# Side-chain swaps in an antibody Fv against sigma-70 region 4

The starting design was an antibody Fv modelled against region 4 of a Pseudonocardiaceae sigma-70 protein. Every structure and binding outcome described here came from computational prediction, and none was measured.

Target sequence: MTTAVRRLNPLTVEAALRGRRAYRDLLAPEAAEVLRILARRGDPLDQVAELLDVDPHKIAGRLTAARPR

Starting design: VH: EVQLLESGGGLVQPGGSLRLSCAASGFTFSLSEMSWVRQAPGKGLEWVSSILSDSVTIYYADSVKGRFTISRDNSKNTLYLQMNSLRAEDTAVYYCARDMSVGDKSDSDDIVWGQGTTVTVSS VL: QAVLTQPASLSASPGASASLTCTLRSGINVGSKRIYWYQQKPGSPPQYLLRYASDSKKQQGSGVPSRFSGSKDASANAGILLISGLQSEDEADYYCMIKDSTSSVFGGGTKLTVL

Here is the predicted structure of the unmutated complex.
């Protein structure tokens, strides 16, 4: 039995960005990548929360931290 | 079985202080979002404060900002609410509630409520 | 102006349906909000029923009968809790709730009476 390292799946990231995958269904690296992309696009918190089916306060700090200067 | 048990309520004069505790069992406390919600006699529910699993992301209702402090001790599976500068309008049953989210899994876990502890602020 | 407005009371007959509304304040669009619903019986803490954002983004609480369901009425800017096949045990107070970036807000609650 080998220990599997959880890895980002690019297709899951793409599906989430299209509103087809909820935040709760993302692996941690996938969630980080999705939030990084949406933060760099400048998407507002409420739209990101709706897209990802997640409470705004679960992601507000992470989204702000991922925004470019 | 998930259980939340609040304690520390009582009678206190305006301007006084109380510390509420919520003892948790039956779930992984360190992975949960925890909240305090209060209900004044004969009134509806009012959210008071929330603390995320990182123990540092904290939110307060405007009505309690600067007077109340939420905290948690994950080694004791305990949530706290330090209430200072108490006012008559703080009189309520205080409930502890948890919203258990497992990282990248699901928000499908139920929100669970404790039985409440009564705080009475009166001269 | 309250963020969430619920009617104070509603009556319905056993076996009928009750539609409990949760109207958001002007300036807050129901379409972007996940609506939480709770039931509270006298002398007891609240119990979680369900949350609803859309038909593909919803969750039923554990053990909550399927006759409880959520929806939205966009024209009324409201979340809806539908209770079908009403039973006497459904007589209770019902609260809606939303979350934003820094807070959670409850509606004032609706007392449902089953005649």
């Amino acid at each position: 039995m080998t220990t599997a390292v959880r890895r980002l799946n690019p297709l899951t990231v793409e599906a989430a960005l299209r509103g087809r995958r909820a935040y709760r269904d993302l692996l941690a690296p996938e969630a980080a990548e999705v939030l990084r992309i949406l933060a760099r696009r400048g998407d507002p918190l409420d739209q990101v929360a709706e897209l990802l089916d997640v409470d705004p306060h679960k992601i507000a700090g992470r989204l702000t931290a991922a925004r470019p200067r | 079985e998930v259980q939340l048990l609040e304690s520390g309520g009582g009678l206190v004069q305006p301007g006084g202080s109380l510390r509420l505790s919520c003892a948790a069992s039956g779930f992984t406390f360190s992975l949960s979002e925890m909240s305090w919600v209060r209900q004044a006699p004969g009134k509806g529910l009012e959210w008071v404060s929330s603390i995320l699993s990182d123990s540092v992301t904290i939110y307060y209702a405007d009505s309690v900002k600067g007077r109340f402090t939420i905290s948690r001790d994950n080694s004791k599976n305990t949530l706290y609410l330090q209430m200072n500068s108490l006012r008559a309008e703080d009189t309520a049953v205080y409930y502890c509630a948890r919203d258990m989210s497992v990282g990248d899994k699901s928000d499908s876990d139920d929100i669970v409520w404790g039985q409440g502890t009564t705080v009475t602020v009166s001269s | 102006q309250a963020v969430l407005t619920q009617p104070a009371s509603l009556s319905a007959s056993p076996g009928a349906s009750a539609s409990l509304t949760c109207t958001l304040r002007s300036g807050i669009n129901v379409g972007s909000k996940r609506i939480y619903w709770y039931q509270q019986k006298p002398g007891s803490p609240p119990q979680y029923l369900l949350r609803y954002a859309s038909d593909s983004k919803k969750q039923q609480g554990s053990g909550v009968p399927s006759r409880f369901s959520g929806s939205k009425d966009a024209s009324a800017n409201a979340g809806i809790l539908l209770i079908s096949g009403l039973q006497s045990e459904d007589e209770a107070d019902y609260y809606c709730m939303i979350k934003d970036s820094t807070s959670s807000v409850f509606g004032g609650g609706t007392k449902l009476t089953v005649l």

Residues are numbered sequentially along each chain. The light chain sat against an acidic stretch of the target. Light-chain R34 formed salt bridges with target D53 and D55, and D55 also took a hydrogen bond from light-chain Y36 and a salt bridge from light-chain K99.

Next door, heavy-chain E33 and D99 paired with target K58, while heavy-chain Y59 rested against target H57. Some charges were mismatched: light-chain R34 and R51 lay near target R24, and heavy-chain D99 near target D55.

Each step below was built on and compared with the template, meaning the best design up to that point.

## Step 1: heavy-chain D104→Y + K105→W + light-chain S103→K

These swaps were predicted to destabilize the complex. Heavy-chain K105 had only grazed target R24 and D25, and the other two residues had no lasting contacts. The variant could not be placed reliably on the target, so the cause remained unclear.

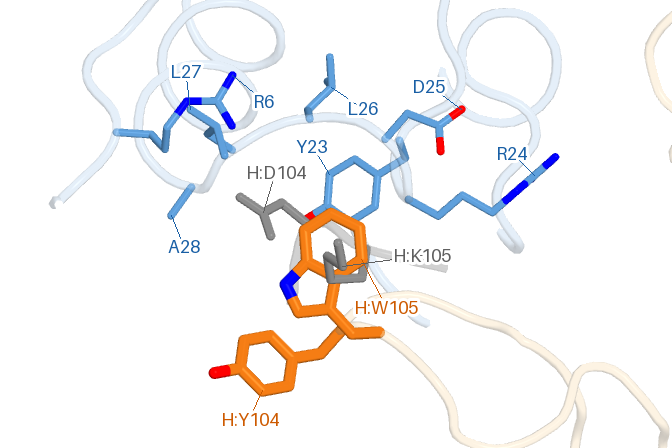
Heavy-chain K105→W and D104→Y, with old side chains in gray, new ones in orange, and target R6 and Y23 through A28 in blue. The close-ups each come from a single predicted structure, whose polar contacts are dashed; only those that persist from model to model count as bonds in the text.

## Step 2: heavy-chain K105→E + D107→P + light-chain R34→Q

Predicted binding was weaker with this trio. Glutamine lacks the charge behind light-chain R34's salt bridges, and proline restricts a loop's backbone. Either could have mattered, but the modelled pose was too uncertain to tell.

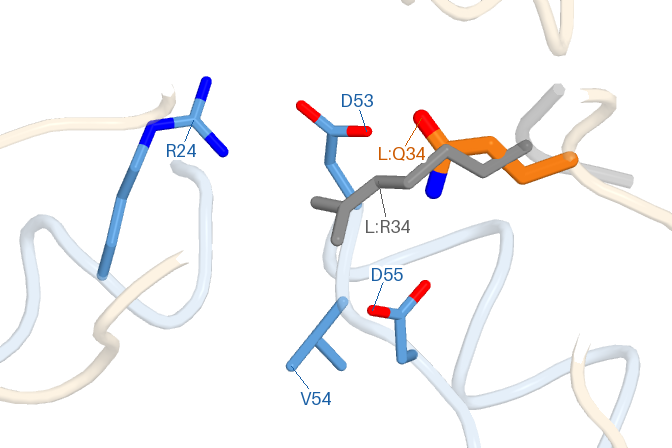
Light-chain R34→Q beside target R24, D53, V54 and D55.

## Step 3: light-chain R34→I + D100→H + S101→G

This combination made predicted binding far weaker. It removed the arginine that paired with target D53 and D55, and it altered CDR-L3 where light-chain D100 had shared a backbone hydrogen bond with target H57. No dependable pose emerged, and no single swap could be blamed. The starting design remained the template.

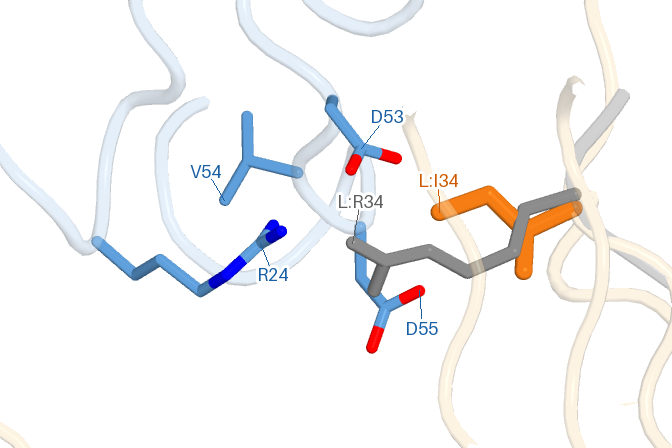
Light-chain R34→I overlaid on the earlier design's pose, with target R24, D53, V54 and D55.

## Step 4: light-chain A53→R

Arginine at this CDR-L2 position was predicted to stabilize the complex greatly. The alanine had made no consistent contact. The arginine formed a salt bridge with target D53, lay against E50 and D53, and hydrogen-bonded to the target backbone at A49 and V54.

A long, positive side chain with several hydrogen-bond donors suits a patch of carboxylates and backbone carbonyls. Light-chain R34 and R51 also no longer crowded target R24, which may have helped. This variant became the template.

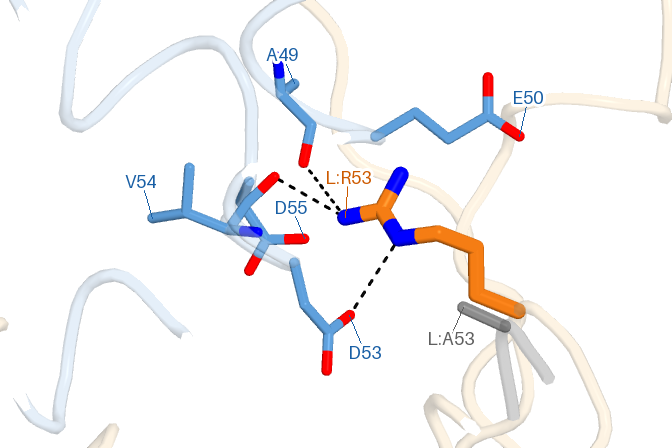
Light-chain A53→R with target A49, E50, D53, V54 and D55.

## Step 5: heavy-chain M100→K

Lysine here left predicted binding about the same. Methionine had rested against target R24, whereas lysine only brushed R24 and K58. Elsewhere, heavy-chain L52 gained contact with target H57 and heavy-chain D109 lost contact with target R24. The swap was not kept.

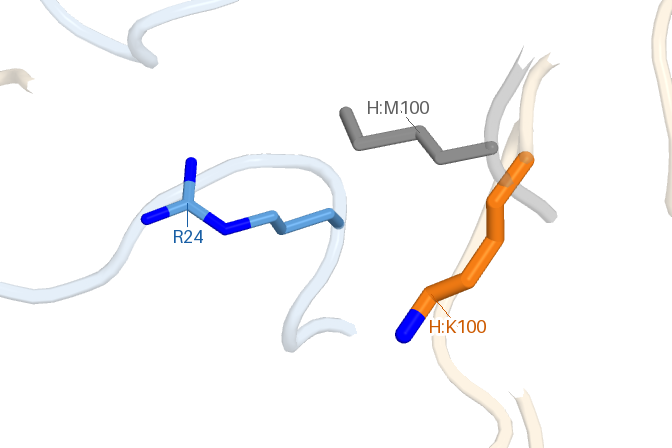
Heavy-chain M100→K next to target R24.

## Step 6: heavy-chain S53→E + M100→K + light-chain R34→I

Together, these swaps gave stronger predicted binding. Heavy-chain E53 formed a salt bridge with target R62, where serine had found no partner. Heavy-chain K100 now lay along target R24 and hydrogen-bonded to its backbone. Light-chain I34 traded the arginine's salt bridges for a nonpolar contact with target V54.

The lysine had been neutral alone, and the isoleucine had appeared in the unfavorable combination of step 3. It is tempting to credit the glutamate, but it was never tested separately. All three entered the template.

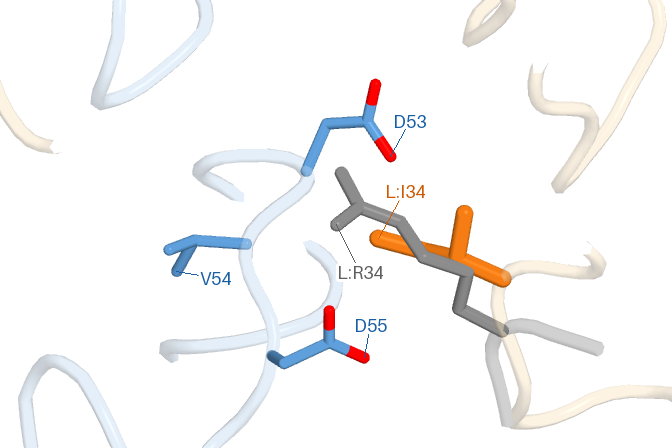
Light-chain R34→I with target D53, V54 and D55.

## Step 7: light-chain K99→V

The change to valine was predicted to stabilize the complex. In the template, this lysine no longer had its original salt bridge to target D55, and it sat near the positive target K58. Valine preserved the contacts with target D55 and H57 while dropping the charge, so relief of repulsion is a likely explanation. The swap was carried forward.

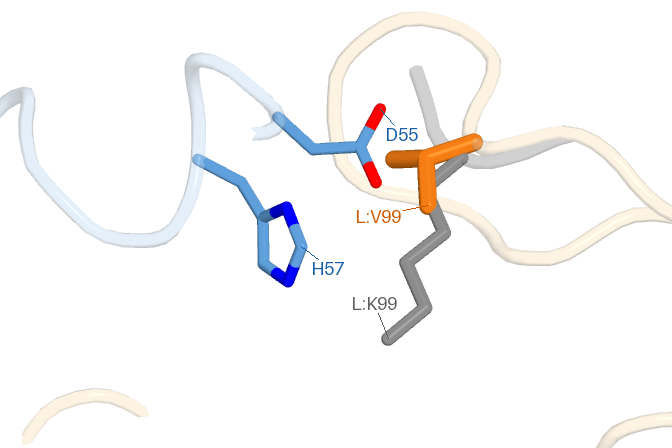
Light-chain K99→V beside target D55 and H57.

## Step 8: heavy-chain L52→I + D99→Y + light-chain I34→R

Predicted binding became much weaker with these three. The restored light-chain arginine regained its salt bridges to target D53 and D55. However, target K58 lost both its salt bridge to heavy-chain D99 and its close contact with heavy-chain L52, as the replacements scarcely reached it. Packing around target R24 loosened too. The heavy-chain losses plausibly outweighed anything the arginine offered, though the swaps were not separated.

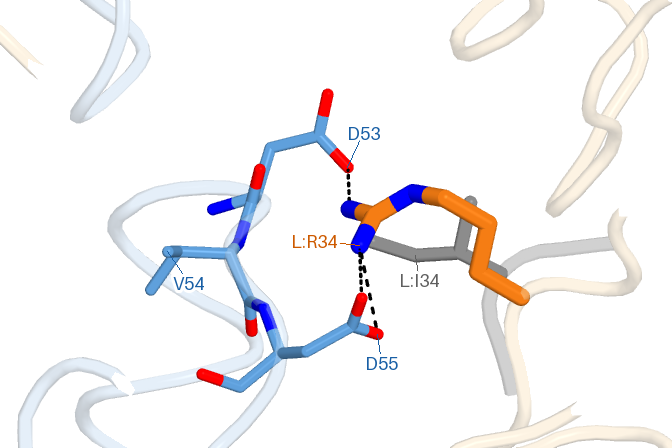
Light-chain I34→R with target D53, V54 and D55.

## Step 9: light-chain K57→F

Phenylalanine made little difference to predicted binding. Lysine had hydrogen-bonded to the backbone of target E50 and touched target D53. The ring kept the latter contact and added target A22, but light-chain R53 lost its hydrogen bonds to the target backbone. Gains and losses may have cancelled, and the template stood.

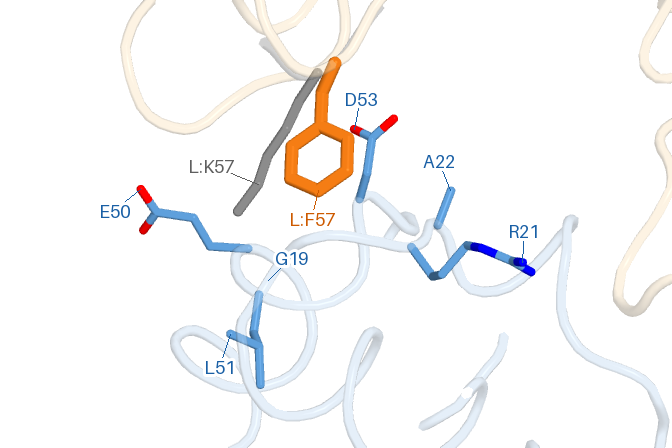
Light-chain K57→F among target G19, R21, A22, E50, L51 and D53.

## Step 10: heavy-chain S101→M

The predicted stability of the complex held steady with methionine. Serine had skimmed target Y23, R24 and K58, while the longer side chain settled against K58. The added contact brought no clear benefit, so serine stayed.

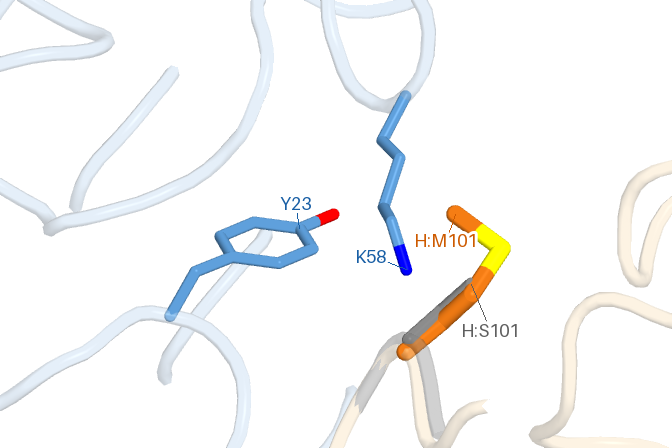
Heavy-chain S101→M near target Y23 and K58.

## Step 11: heavy-chain D99→E

Lengthening this acid left predicted binding essentially unchanged. Glutamate kept the salt bridge to target K58 and added packing against it, but also came near the negative target D55. Either acid appeared to serve, and the template retained aspartate.

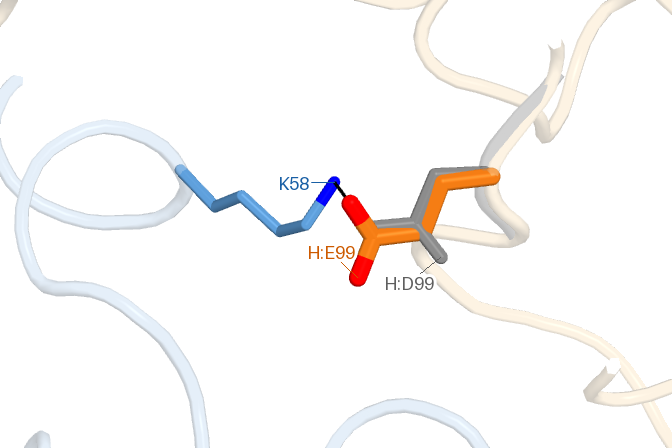
Heavy-chain D99→E with target K58.

## Step 12: heavy-chain D109→Y

Tyrosine was predicted neither to stabilize nor to destabilize the complex appreciably. Both residues leaned on target R24, and tyrosine replaced an acid-to-acid approach to target D25 with a hydrogen bond. That looks favorable, so the contacts did not explain the flat result. The swap was set aside.

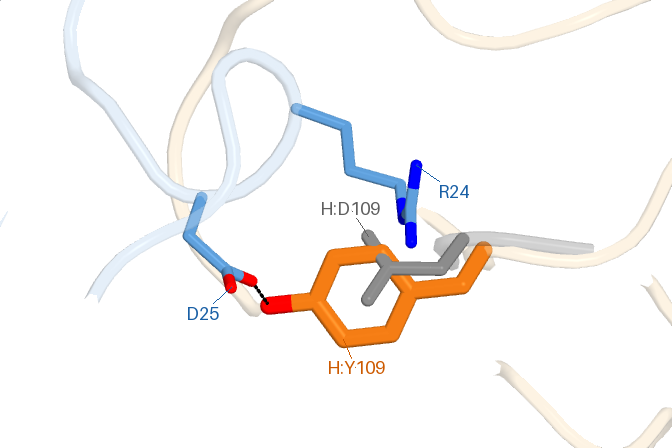
Heavy-chain D109→Y beside target R24 and D25.

## Step 13: light-chain R53→N

With asparagine, predicted binding was on a par with the template. A hydrogen bond to target D53 replaced the arginine's salt bridge, backbone hydrogen bonds and contact with target E50. Given the large effect in step 4, this suggests that a polar link to target D53 was enough, at least with the later swaps in place. Arginine was retained.

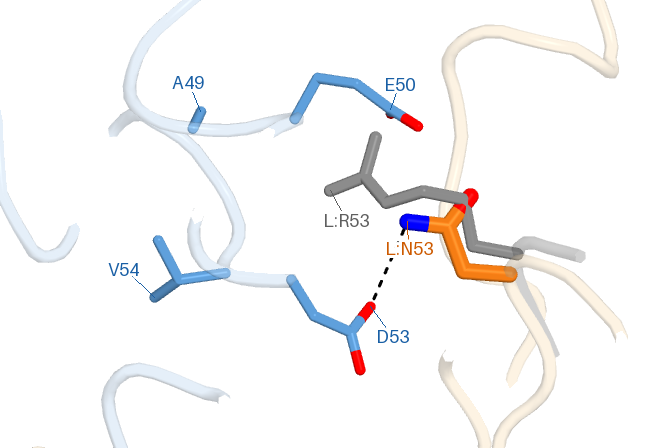
Light-chain R53→N with target A49, E50, D53 and V54.

## Step 14: light-chain Y36→K

Predicted binding hardly moved when lysine replaced this tyrosine. The hydrogen bond to target D55 became a salt bridge. Taking a charge out of water has a cost, which may have offset the attraction. The template kept tyrosine.

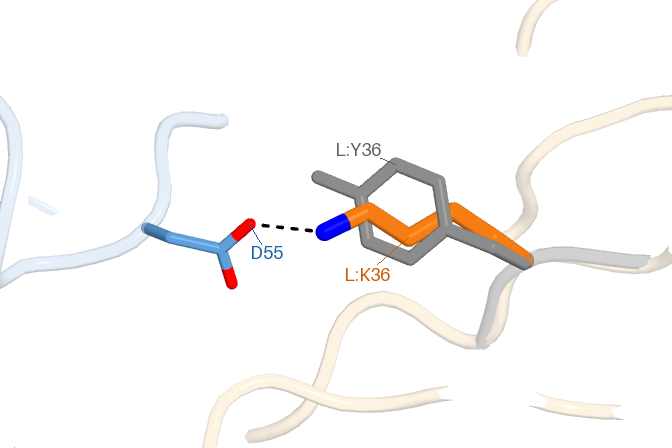
Light-chain Y36→K next to target D55.

## Step 15: heavy-chain D99→G

Glycine was predicted to destabilize the complex severely. The salt bridge to target K58 vanished with nothing in its place, and heavy-chain D109 lost its contact with target R24. Since glutamate had been tolerated and tyrosine had been part of a large loss, the negative charge probably mattered here. Glycine may also have loosened CDR-H3.

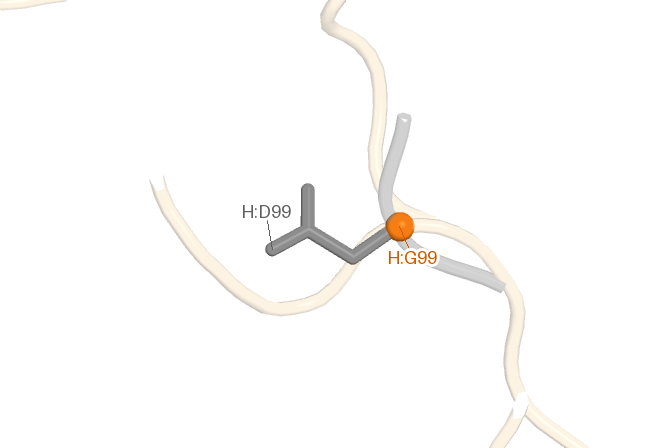
Heavy-chain D99→G, with the old binder overlaid on the new pose and no target residue near enough to draw.

## Step 16: heavy-chain G103→F + light-chain R53→N + K58→Y

Far weaker predicted binding followed this set of swaps. Heavy-chain G103 had shared a backbone hydrogen bond with target L26. Phenylalanine instead pressed against target Y23, A28 and A31, and the binder shifted. Heavy-chain E33 lost its hold on target H57, and heavy-chain K100 lost its hydrogen bond to target R24.

Light-chain N53 again hydrogen-bonded to target D53, while light-chain Y58 lost the lysine's faint contacts. Because the asparagine had been neutral alone, bulk in place of glycine is the likeliest cause, though it was not isolated.

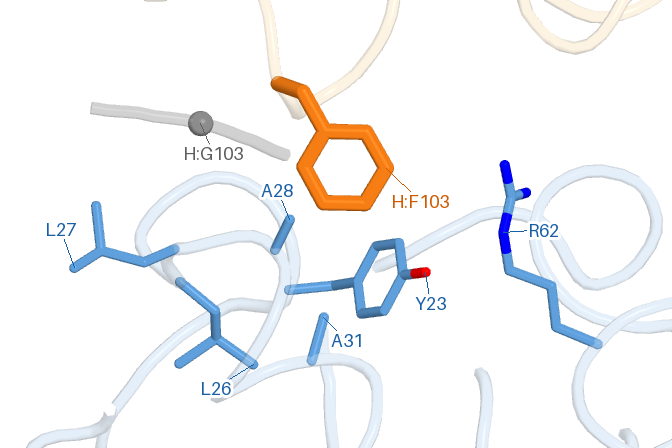
Heavy-chain G103→F with target Y23, L26, L27, A28, A31 and R62.

## Step 17: heavy-chain V102→I

Isoleucine gave much the same predicted binding as valine. Both nestled against target Y23 and A28, so the extra carbon seemed to fit without adding much. The template was unchanged.

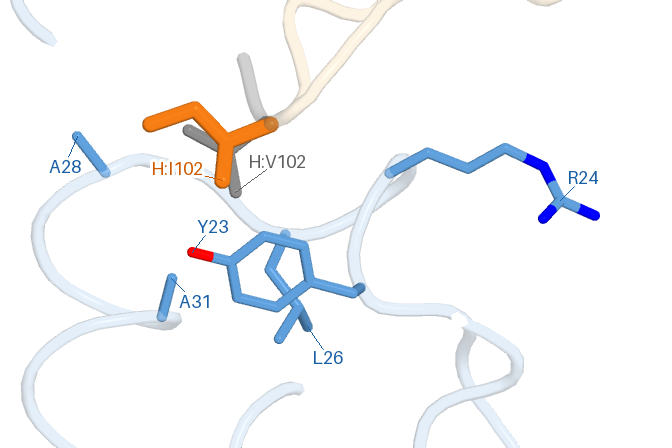
Heavy-chain V102→I among target Y23, R24, L26, A28 and A31.

## The final design

The best design of the series was the template from step 7, carrying heavy-chain S53→E + M100→K and light-chain R34→I + A53→R + K99→V. Its predicted binding was far stronger than that of the starting design, and its interface was modelled with confidence.

Final design: VH: EVQLLESGGGLVQPGGSLRLSCAASGFTFSLSEMSWVRQAPGKGLEWVSSILEDSVTIYYADSVKGRFTISRDNSKNTLYLQMNSLRAEDTAVYYCARDKSVGDKSDSDDIVWGQGTTVTVSS VL: QAVLTQPASLSASPGASASLTCTLRSGINVGSKIIYWYQQKPGSPPQYLLRYRSDSKKQQGSGVPSRFSGSKDASANAGILLISGLQSEDEADYYCMIVDSTSSVFGGGTKLTVL

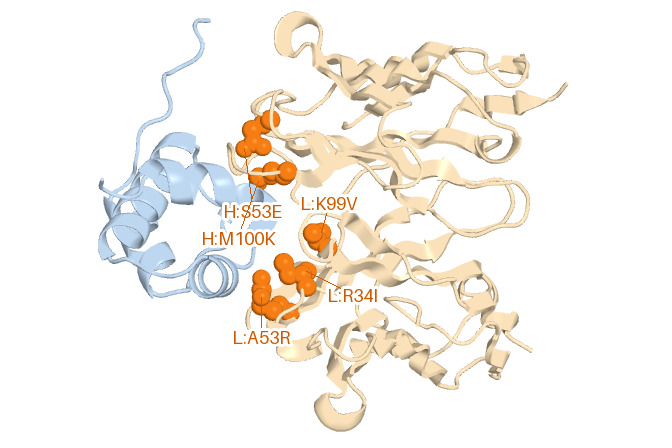
The final complex, with the target in pale blue, the binder in pale orange and the side chains that differ from the start as orange spheres.

## What this target wants from a binder

The predictions favored acids facing target K58 and R62. The clearest case was heavy-chain position 99, where aspartate or glutamate served. Heavy-chain E33 and L52 completed the setting for target K58, and heavy-chain E53 reached target R62.

Along the target's acidic stretch from E50 to D55, they favored hydrogen-bond donors: arginine or asparagine at light-chain 53, and tyrosine or lysine at light-chain 36. Positive charge was not needed everywhere. Valine was preferred to lysine at light-chain 99, beside target H57 and K58, and the best design met target V54 with light-chain I34.

Around target Y23 to A28, the favored arrangement had heavy-chain K100 along target R24, valine or isoleucine at heavy-chain 102, and heavy-chain G103 bonding backbone to backbone.

The things to avoid, on these predictions, are removing the acid at heavy-chain 99, placing a positive charge at light-chain 99, and probably adding bulk at heavy-chain 103. Extra contacts alone were a poor guide, since several attractive ones left predicted binding where it was.